Target, a bacterial HMA domain-containing protein: MVKKVFLIKDMHCTACVMRVEGIEDDLPGIKHISASYQKQQMSVEYDENQVSEAQIISAVARLGYHVEMN

Starting antibody Fv, numbered sequentially along each chain: VH: QVQLVQSGAEVRKPGASVTVSCKTSGYTFTKFAVVWVRQAPGQGLEWMGVIVPKHGKTYFAQKFKGRVTLTRDTSTSTVFMELSSLRSDDTAIYYCAREPVYRVTPDSKYESSFWGQGTLVTVSS VL: DIVMTQSPLSLPVTPGEAASISCRSSQSVVIPQGLQLLDWYLQKPGQSPQLLIYLASNRDTGVPHRFSGSGSGTEFTLKISRVEAEDVGVYYCMQNYNNSTFGQGTKVEIK

Predicted complex (target, then binder):
């Protein structure tokens, strides 16, 4: 079980937050997800044996938002 | 079939609180946000706030922050709206509604909005 | 907070005429992929509101094709190509971008 914070700088509204949090419906390994457009952050707790970081980033990308990479 | 059934009419005095319940059926309760909207006599629709039942996360219109509390009970698929420090201008019909779900997938399935029947809350001395 | 402004506020129509209702938002209601978070509702006399158009231009299930929505960004329009008696009621636009806001409503009635 991993907990990680992802930066999403193009998330600006409550609708954005609700859509981003909704990726848990498509990724059954996510145990907890919470996003904030004020912080431009998404916190995810997930089972790394069921879902990968790459799958989380890809799900966000399919909504048109971008996780910031270093 | 999707239903939202609200509790019955309420009468309150100024300064009191009221709770309106919204019992849902015919769909997966945690999949949809529930909004609360009110309508004063002869007036337009006024959005109050929304609750995401899966997490209990809430958002409120600025006008209602500090007076409205939204909660849910997942075991009964029910949402509750409490309005405190009531005034006479809080007299209105209060509606709960299931917010539509918009998904962007190749075979996107749109899931419509459904409204409760409304609950009249009368605030009078 | 996003202000939604409808025009006109009262719209008497003759049956069979076209009707047009405009809605302007005080700021953009667009999210990624061009999704316009603007919905239209109809409240018929004595009824709860019902969804008519979602995402600016999509008809809800069972909505007649005489209803169409258009627009983007801050300016949106609902059109009824041939008004029928059953279309009487108050039409509201609503943004769902940031803590939803309704417009003032447009009362459509038969003259």
């Amino acid at each position: 079980m991993v907990k990680k914070v992802f930066l999403i700088k193009d998330m600006h509204c409550t609708a954005c937050v609700m859509r981003v949090e909704g990726i848990e419906d498509d990724l059954p390994g996510i145990k907890h997800i919470s996003a904030s457009y004020q912080k431009q952050q998404m916190s995810v707790e997930y089972d790394e044996n069921q879902v990968s970081e790459a799958q989380i980033i890809s799900a966000v990308a399919r909504l048109g938002y971008h996780v910031e990479m270093n | 079939q999707v239903q939202l059934v609200q509790s019955g009419a309420e009468v309150r005095k100024p300064g009191a609180s009221v709770t309106v319940s919204c019992k849902t059926s015919g769909y997966t309760f945690t999949k949809f946000a529930v909004v609360w909207v009110r309508q004063a006599p002869g007036q337009g629709l006024e959005w109050m706030g929304v609750i995401v039942p899966k997490h209990g996360k809430t958002y409120f219109a600025q006008k209602f922050k500090g007076r409205v509390t939204l909660t849910r009970d997942t075991s009964t698929s029910t949402v509750f709206m409490e309005l405190s420090s009531l005034r006479s201008d809080d007299t209105a019909i209060y509606y709960c509604a299931r917010e539509p779900v918009y998904r962007v997938t190749p075979d996107s399935k749109y899931e419509s909005s459904f409204w409760g029947q409304g609950t009249l809350v009368t605030v009078s001395s | 907070d996003i202000v939604m402004t409808q025009s006109p506020l009262s719209l008497p129509v003759t049956p069979g005429e076209a009707a047009s209702i405009s809605c302007r938002s005080s700021q953009s209601v667009v999210i990624p992929q061009g999704l316009q978070l603007l919905d239209w509702y109809l409240q018929k006399p004595g009824q709860s509101p019902q969804l008519l158009i979602y995402l600016a231009s999509n008809r809800d299930t069972g909505v007649p094709h005489r209803f169409s929505g258009s627009g983007s960004g801050t300016e949106f329009t609902l059109k009824i190509s041939r008004v029928e008696a059953e279309d009487v009621g108050v039409y509201y636009c609503m943004q769902n971008y940031n803590n939803s806001t309704f417009g003032q409503g447009t009362k459509v009635e038969i003259k």

All structures and outcomes described here are computed predictions rather than measurements.

## Design 1

The light-chain N99I replacement greatly decreases predicted affinity for the target. In CDR-L3, N99 hydrogen-bonds through its backbone to target T14, whereas isoleucine only grazes that residue. The branched side chain may disturb the loop geometry that the bond requires. The starting Fv remains the parent sequence.

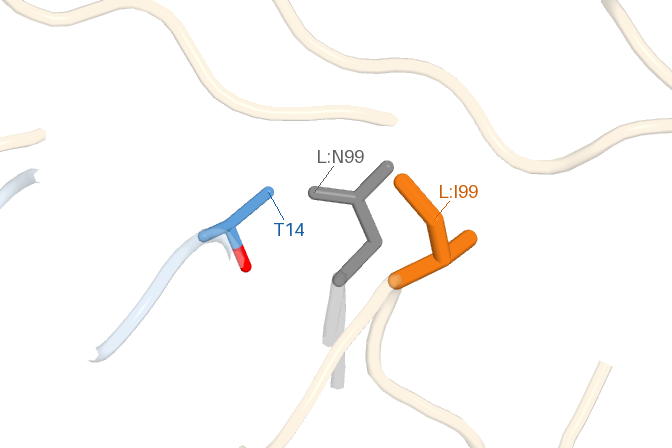
Light-chain N99I beside target T14, with the old side chain gray, the new one orange and the target blue. Only one of the repeated predictions is pictured each time, with dashes for its possible hydrogen bonds; some don't hold up in repeat predictions, and the text doesn't count them.

## Design 2

In silico, the affinity of heavy-chain Y59S/Y102T with light-chain I31L falls far below that of the parent sequence, which is retained. Beforehand, heavy-chain Y59 rests on target T14, while target R19 meets light-chain I31 and, marginally, heavy-chain Y102. The variant cannot be placed reliably on the target, and no single replacement can be blamed.

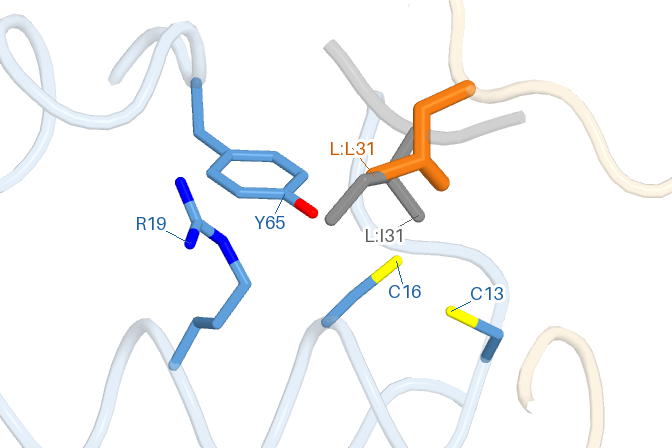
Light-chain I31L, overlaid on the parent pose, with target C13, C16, R19 and Y65.

## Design 3

The light-chain Q33L variant is predicted to bind better and becomes the parent sequence. This CDR-L1 glutamine hydrogen-bonds to the backbone of target R62 and lies against target L63 and G64. Leucine gives up the bond but keeps the packing, suggesting that a nonpolar side chain suits this patch better than an amide that must shed water.

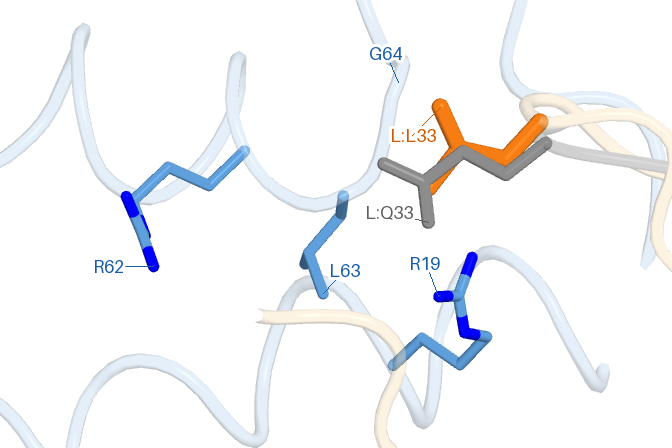
Light-chain Q33L with target R19, R62, L63 and G64.

## Design 4

Combining heavy-chain K54Y/R103T with light-chain L37I sharply decreases predicted affinity, so the parent sequence stands. Heavy-chain K54 in CDR-H2 forms salt bridges with target E24 and D25, which neutral tyrosine cannot reproduce. Heavy-chain R103 has no stable contact in this parent, and light-chain L37 only brushes target A15. Lost charge pairing is a plausible cause, but the variant has no dependable pose and the replacements are confounded.

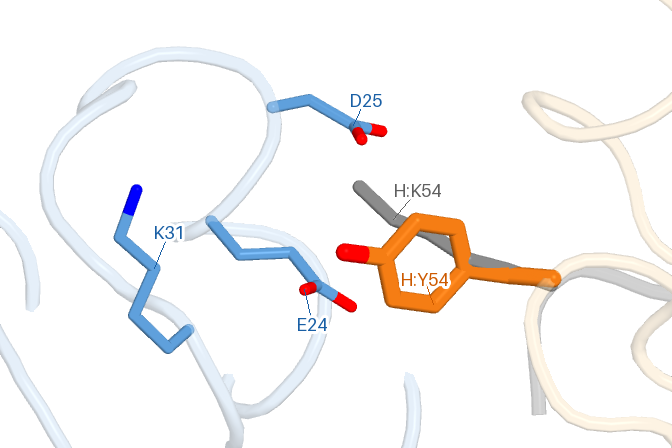
Heavy-chain K54Y, overlaid on the parent pose, with target E24, D25 and K31.

## Design 5

The light-chain I31W variant's computed affinity declines steeply relative to the parent sequence, and it is discarded. I31 in CDR-L1 packs against target R19; with tryptophan, no reliable complex emerges. The indole ring may be too large for this site.

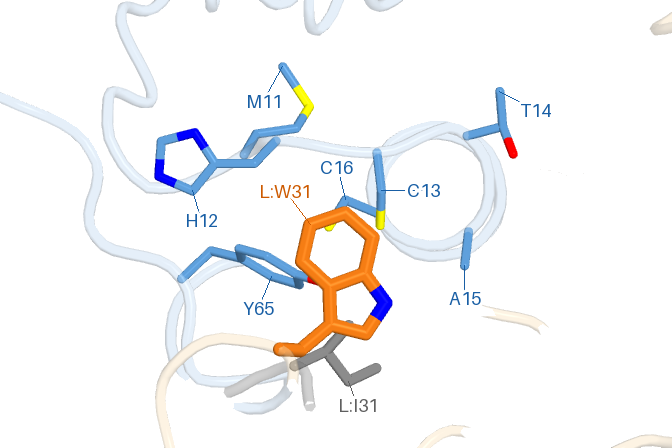
Light-chain I31W, overlaid on the parent pose, with target M11 through C16 and Y65.

## Design 6

The variant carrying heavy-chain A33L/T105V and light-chain Y97Q is expected to bind far worse and is set aside. Light-chain Q97 still lies against target C13 but lacks tyrosine's backbone-to-backbone hydrogen bond with target A15. Heavy-chain L33 packs against target T14 and M18, where alanine scarcely reaches M18, and heavy-chain V105 loses a faint contact with target R62.

The pose also shifts. Among other exchanges, the salt bridge to target D25 passes from heavy-chain K54 to heavy-chain K31. The new contacts apparently do not compensate for those lost, although individual effects are unresolved.

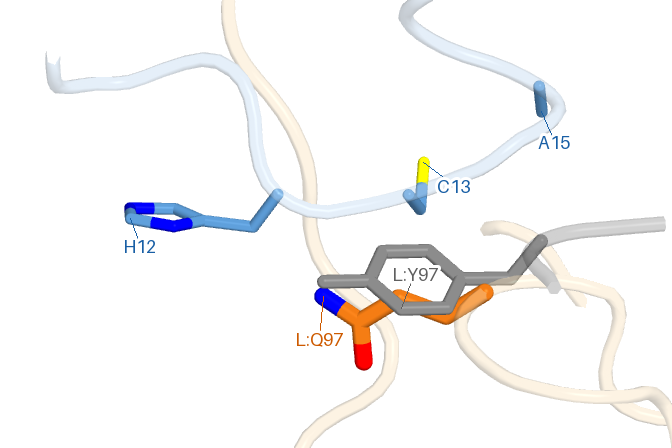
Light-chain Y97Q with target H12, C13 and A15.

## Design 7

The light-chain I31K replacement strongly decreases modelled affinity and is not kept. Isoleucine's packing against target R19 gives way to an uncertain pose. Lysine may be repelled by the arginine, but neutral tryptophan also fares badly, so isoleucine's compact, nonpolar shape is the likelier common requirement.

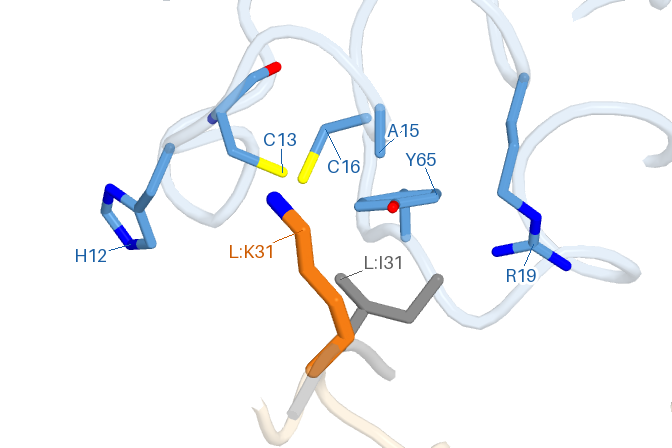
Light-chain I31K, overlaid on the parent pose, near target C13, C16, R19 and Y65.

## Design 8

In silico, the light-chain L37I variant's affinity declines relative to the parent sequence, which is retained. Leucine's glancing contact with target A15 disappears. So small a contact hardly explains the result; branching nearer the backbone might also alter CDR-L1. The decline is smaller than in design 4, implying that the heavy-chain replacements add to the loss there.

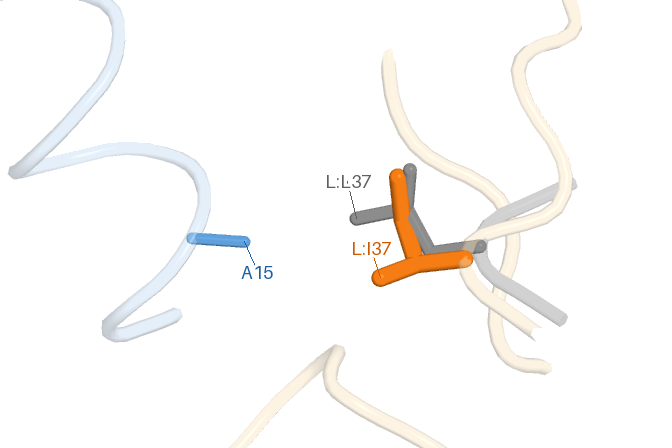
Light-chain L37I with target A15.

## Design 9

The heavy-chain K57V variant is predicted to bind worse and is dropped. K57 in CDR-H2 forms a salt bridge with target E21 and a hydrogen bond to the backbone of target A35. Short, uncharged valine makes neither. New packing between heavy-chain V52 and target M18 appears insufficient to offset this.

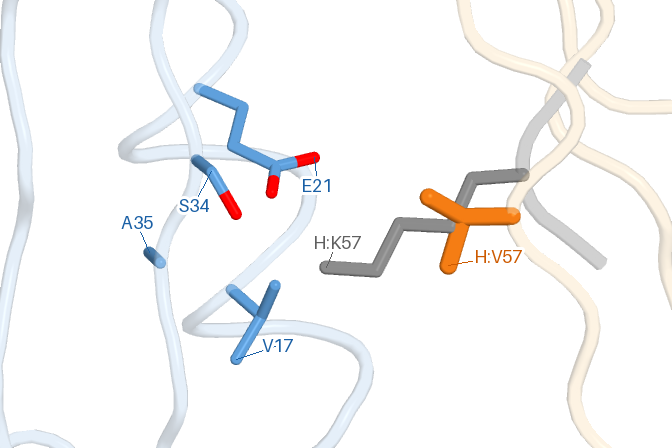
Heavy-chain K57V with target V17, E21, S34 and A35.

## Design 10

The heavy-chain Y59D replacement greatly decreases computed affinity, leaving the parent sequence in place. This CDR-H2 tyrosine covers target T14 and M18, whereas the aspartate variant has no well-defined pose. A small carboxylate is probably a poor substitute for a ring beside methionine.

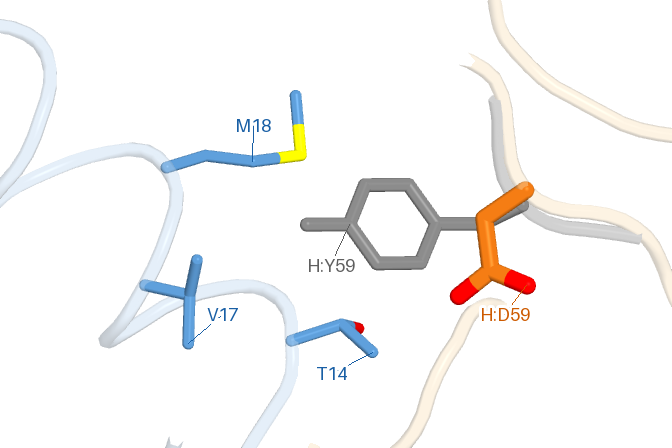
Heavy-chain Y59D, overlaid on the parent pose, with target T14, V17 and M18.

## Design 11

The heavy-chain Y59I variant's modelled affinity drops far below that of the parent sequence, and tyrosine stays. No trustworthy pose shows whether isoleucine preserves the packing against target T14 and M18. Taken with aspartate, this suggests that the site needs tyrosine's broad ring and that hydrophobicity alone is insufficient.

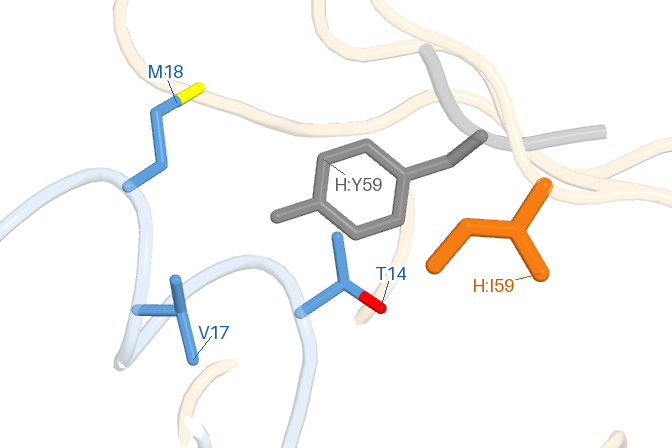
Heavy-chain Y59I with target T14, V17 and M18.

## Design 12

The heavy-chain D107H variant is expected to bind better and becomes the parent sequence. In CDR-H3, aspartate only skims target R62, whereas histidine packs against target D26 and R62 and hydrogen-bonds to D26. Nearby, heavy-chain Y102 gains a backbone hydrogen bond to target R19, and heavy-chain P106 settles against target G22 and L63. Removing a negative charge near an acidic stretch of helix may let the whole loop sit closer.

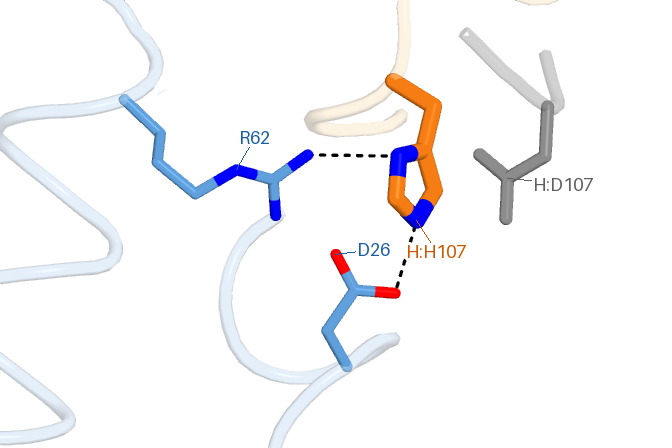
Heavy-chain D107H with target D26 and R62, the earlier binder overlaid on the new pose.

## Design 13

The heavy-chain V52L replacement decreases predicted affinity and is not carried forward. Leucine turns a marginal CDR-H2 contact with target M18 into firmer packing. However, heavy-chain Y102 and H107 lose their hydrogen bonds to target R19 and D26, and heavy-chain P106 leaves target G22. The extra bulk may prevent CDR-H3 from seating fully.

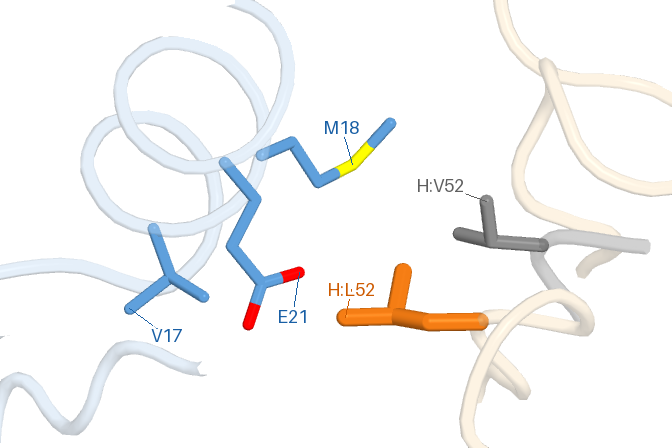
Heavy-chain V52L with target V17, M18 and E21.

## Design 14

In silico, the heavy-chain R103K variant's affinity declines, and the parent sequence is retained. Arginine lightly contacts target A15, M18 and R19; lysine instead forms a salt bridge with target D26. Meanwhile, heavy-chain H107 loses its hydrogen bond to that aspartate, and heavy-chain P106 its packing against target G22 and L63. Lysine may compete with histidine and unsettle CDR-H3.

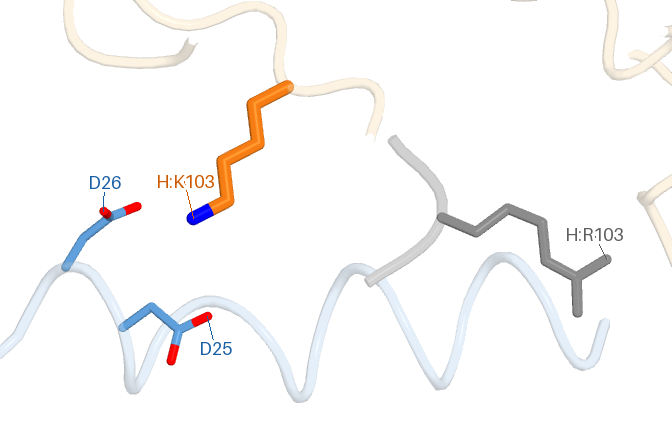
Heavy-chain R103K with target D25 and D26, the earlier binder overlaid on the new pose.

## Design 15

The light-chain L37M/N96S/N98Q variant is predicted to bind better and becomes the parent sequence. Positions 37 and 96 remain in slight contact with target A15. In CDR-L3, Q98 keeps asparagine's hydrogen bond to the backbone of target T14 and trades packing against target C13 for a hydrogen bond to target Y37. Glutamine's longer reach may help, but its effect is not isolated.

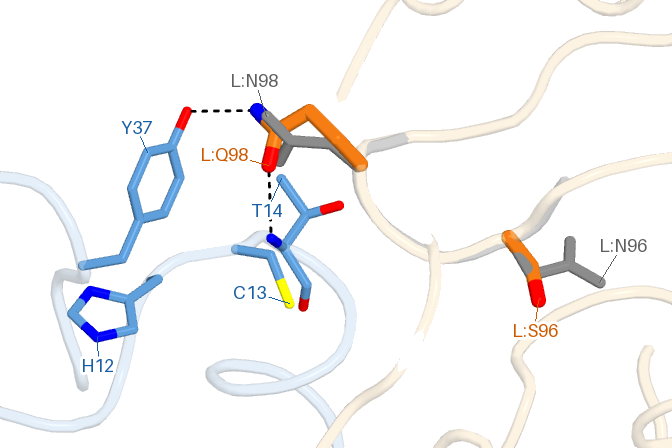
Light-chain N96S/N98Q with target H12, C13, T14 and Y37.

## Design 16

Combining heavy-chain V50K with light-chain Y97W/Q98Y sharply decreases predicted affinity, and the parent sequence stands. Beforehand, heavy-chain V50 grazes target M18, light-chain Y97 engages target C13 and A15, and light-chain Q98 bonds to target T14 and Y37. A charge near methionine or crowding in CDR-L3 could be responsible, but without a reliable pose the cause remains open.

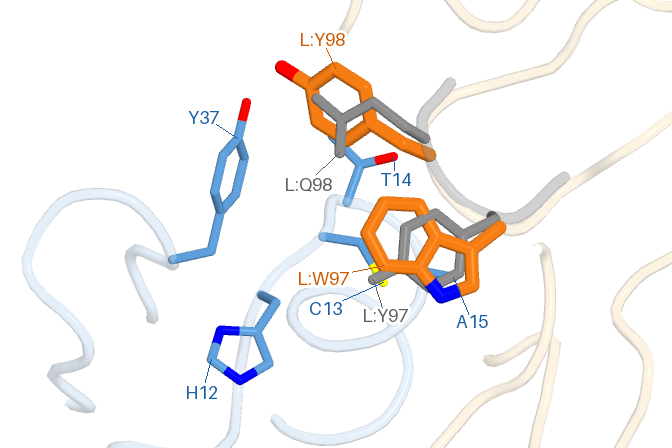
Light-chain Y97W/Q98Y, overlaid on the parent pose, with target H12 through A15 and Y37.

## Final sequence and target preferences

Design 15 is the best overall, with a confidently modelled interface and far better predicted binding than the starting Fv. It carries heavy-chain D107H and light-chain Q33L/L37M/N96S/N98Q.

Final sequence: VH: QVQLVQSGAEVRKPGASVTVSCKTSGYTFTKFAVVWVRQAPGQGLEWMGVIVPKHGKTYFAQKFKGRVTLTRDTSTSTVFMELSSLRSDDTAIYYCAREPVYRVTPHSKYESSFWGQGTLVTVSS VL: DIVMTQSPLSLPVTPGEAASISCRSSQSVVIPLGLQMLDWYLQKPGQSPQLLIYLASNRDTGVPHRFSGSGSGTEFTLKISRVEAEDVGVYYCMQSYQNSTFGQGTKVEIK

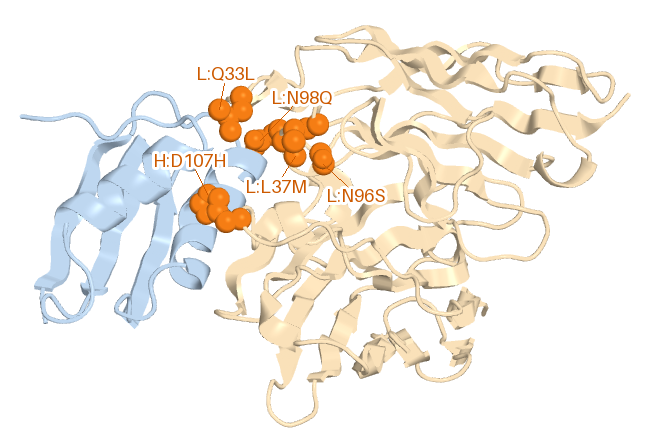
The final complex, with the target pale blue, the binder pale orange and side chains that differ from the start as orange spheres.

On the heavy chain, the predictions favor lysines at 54 and 57 facing acidic target E21, E24 and D25, and tyrosine at 59 over target T14 and M18. Histidine at 107 suits target D26 and R62, with heavy-chain P106 packed alongside.

On the light chain, they favor isoleucine at 31, with P32 and a nonpolar leucine at 33 against target L63 through Y65. Light-chain Y97, Q98 and N99 hold target T14 and A15 through backbone-mediated hydrogen bonds, so loop shape probably matters as much as side-chain chemistry.

The predictions disfavor bulk or positive charge at light-chain 31, isoleucine at light-chain 37 or 99, and loss of the ring at heavy-chain 59. They also disfavor gaining one contact at the expense of several in CDR-H3, as with heavy-chain V52L and R103K.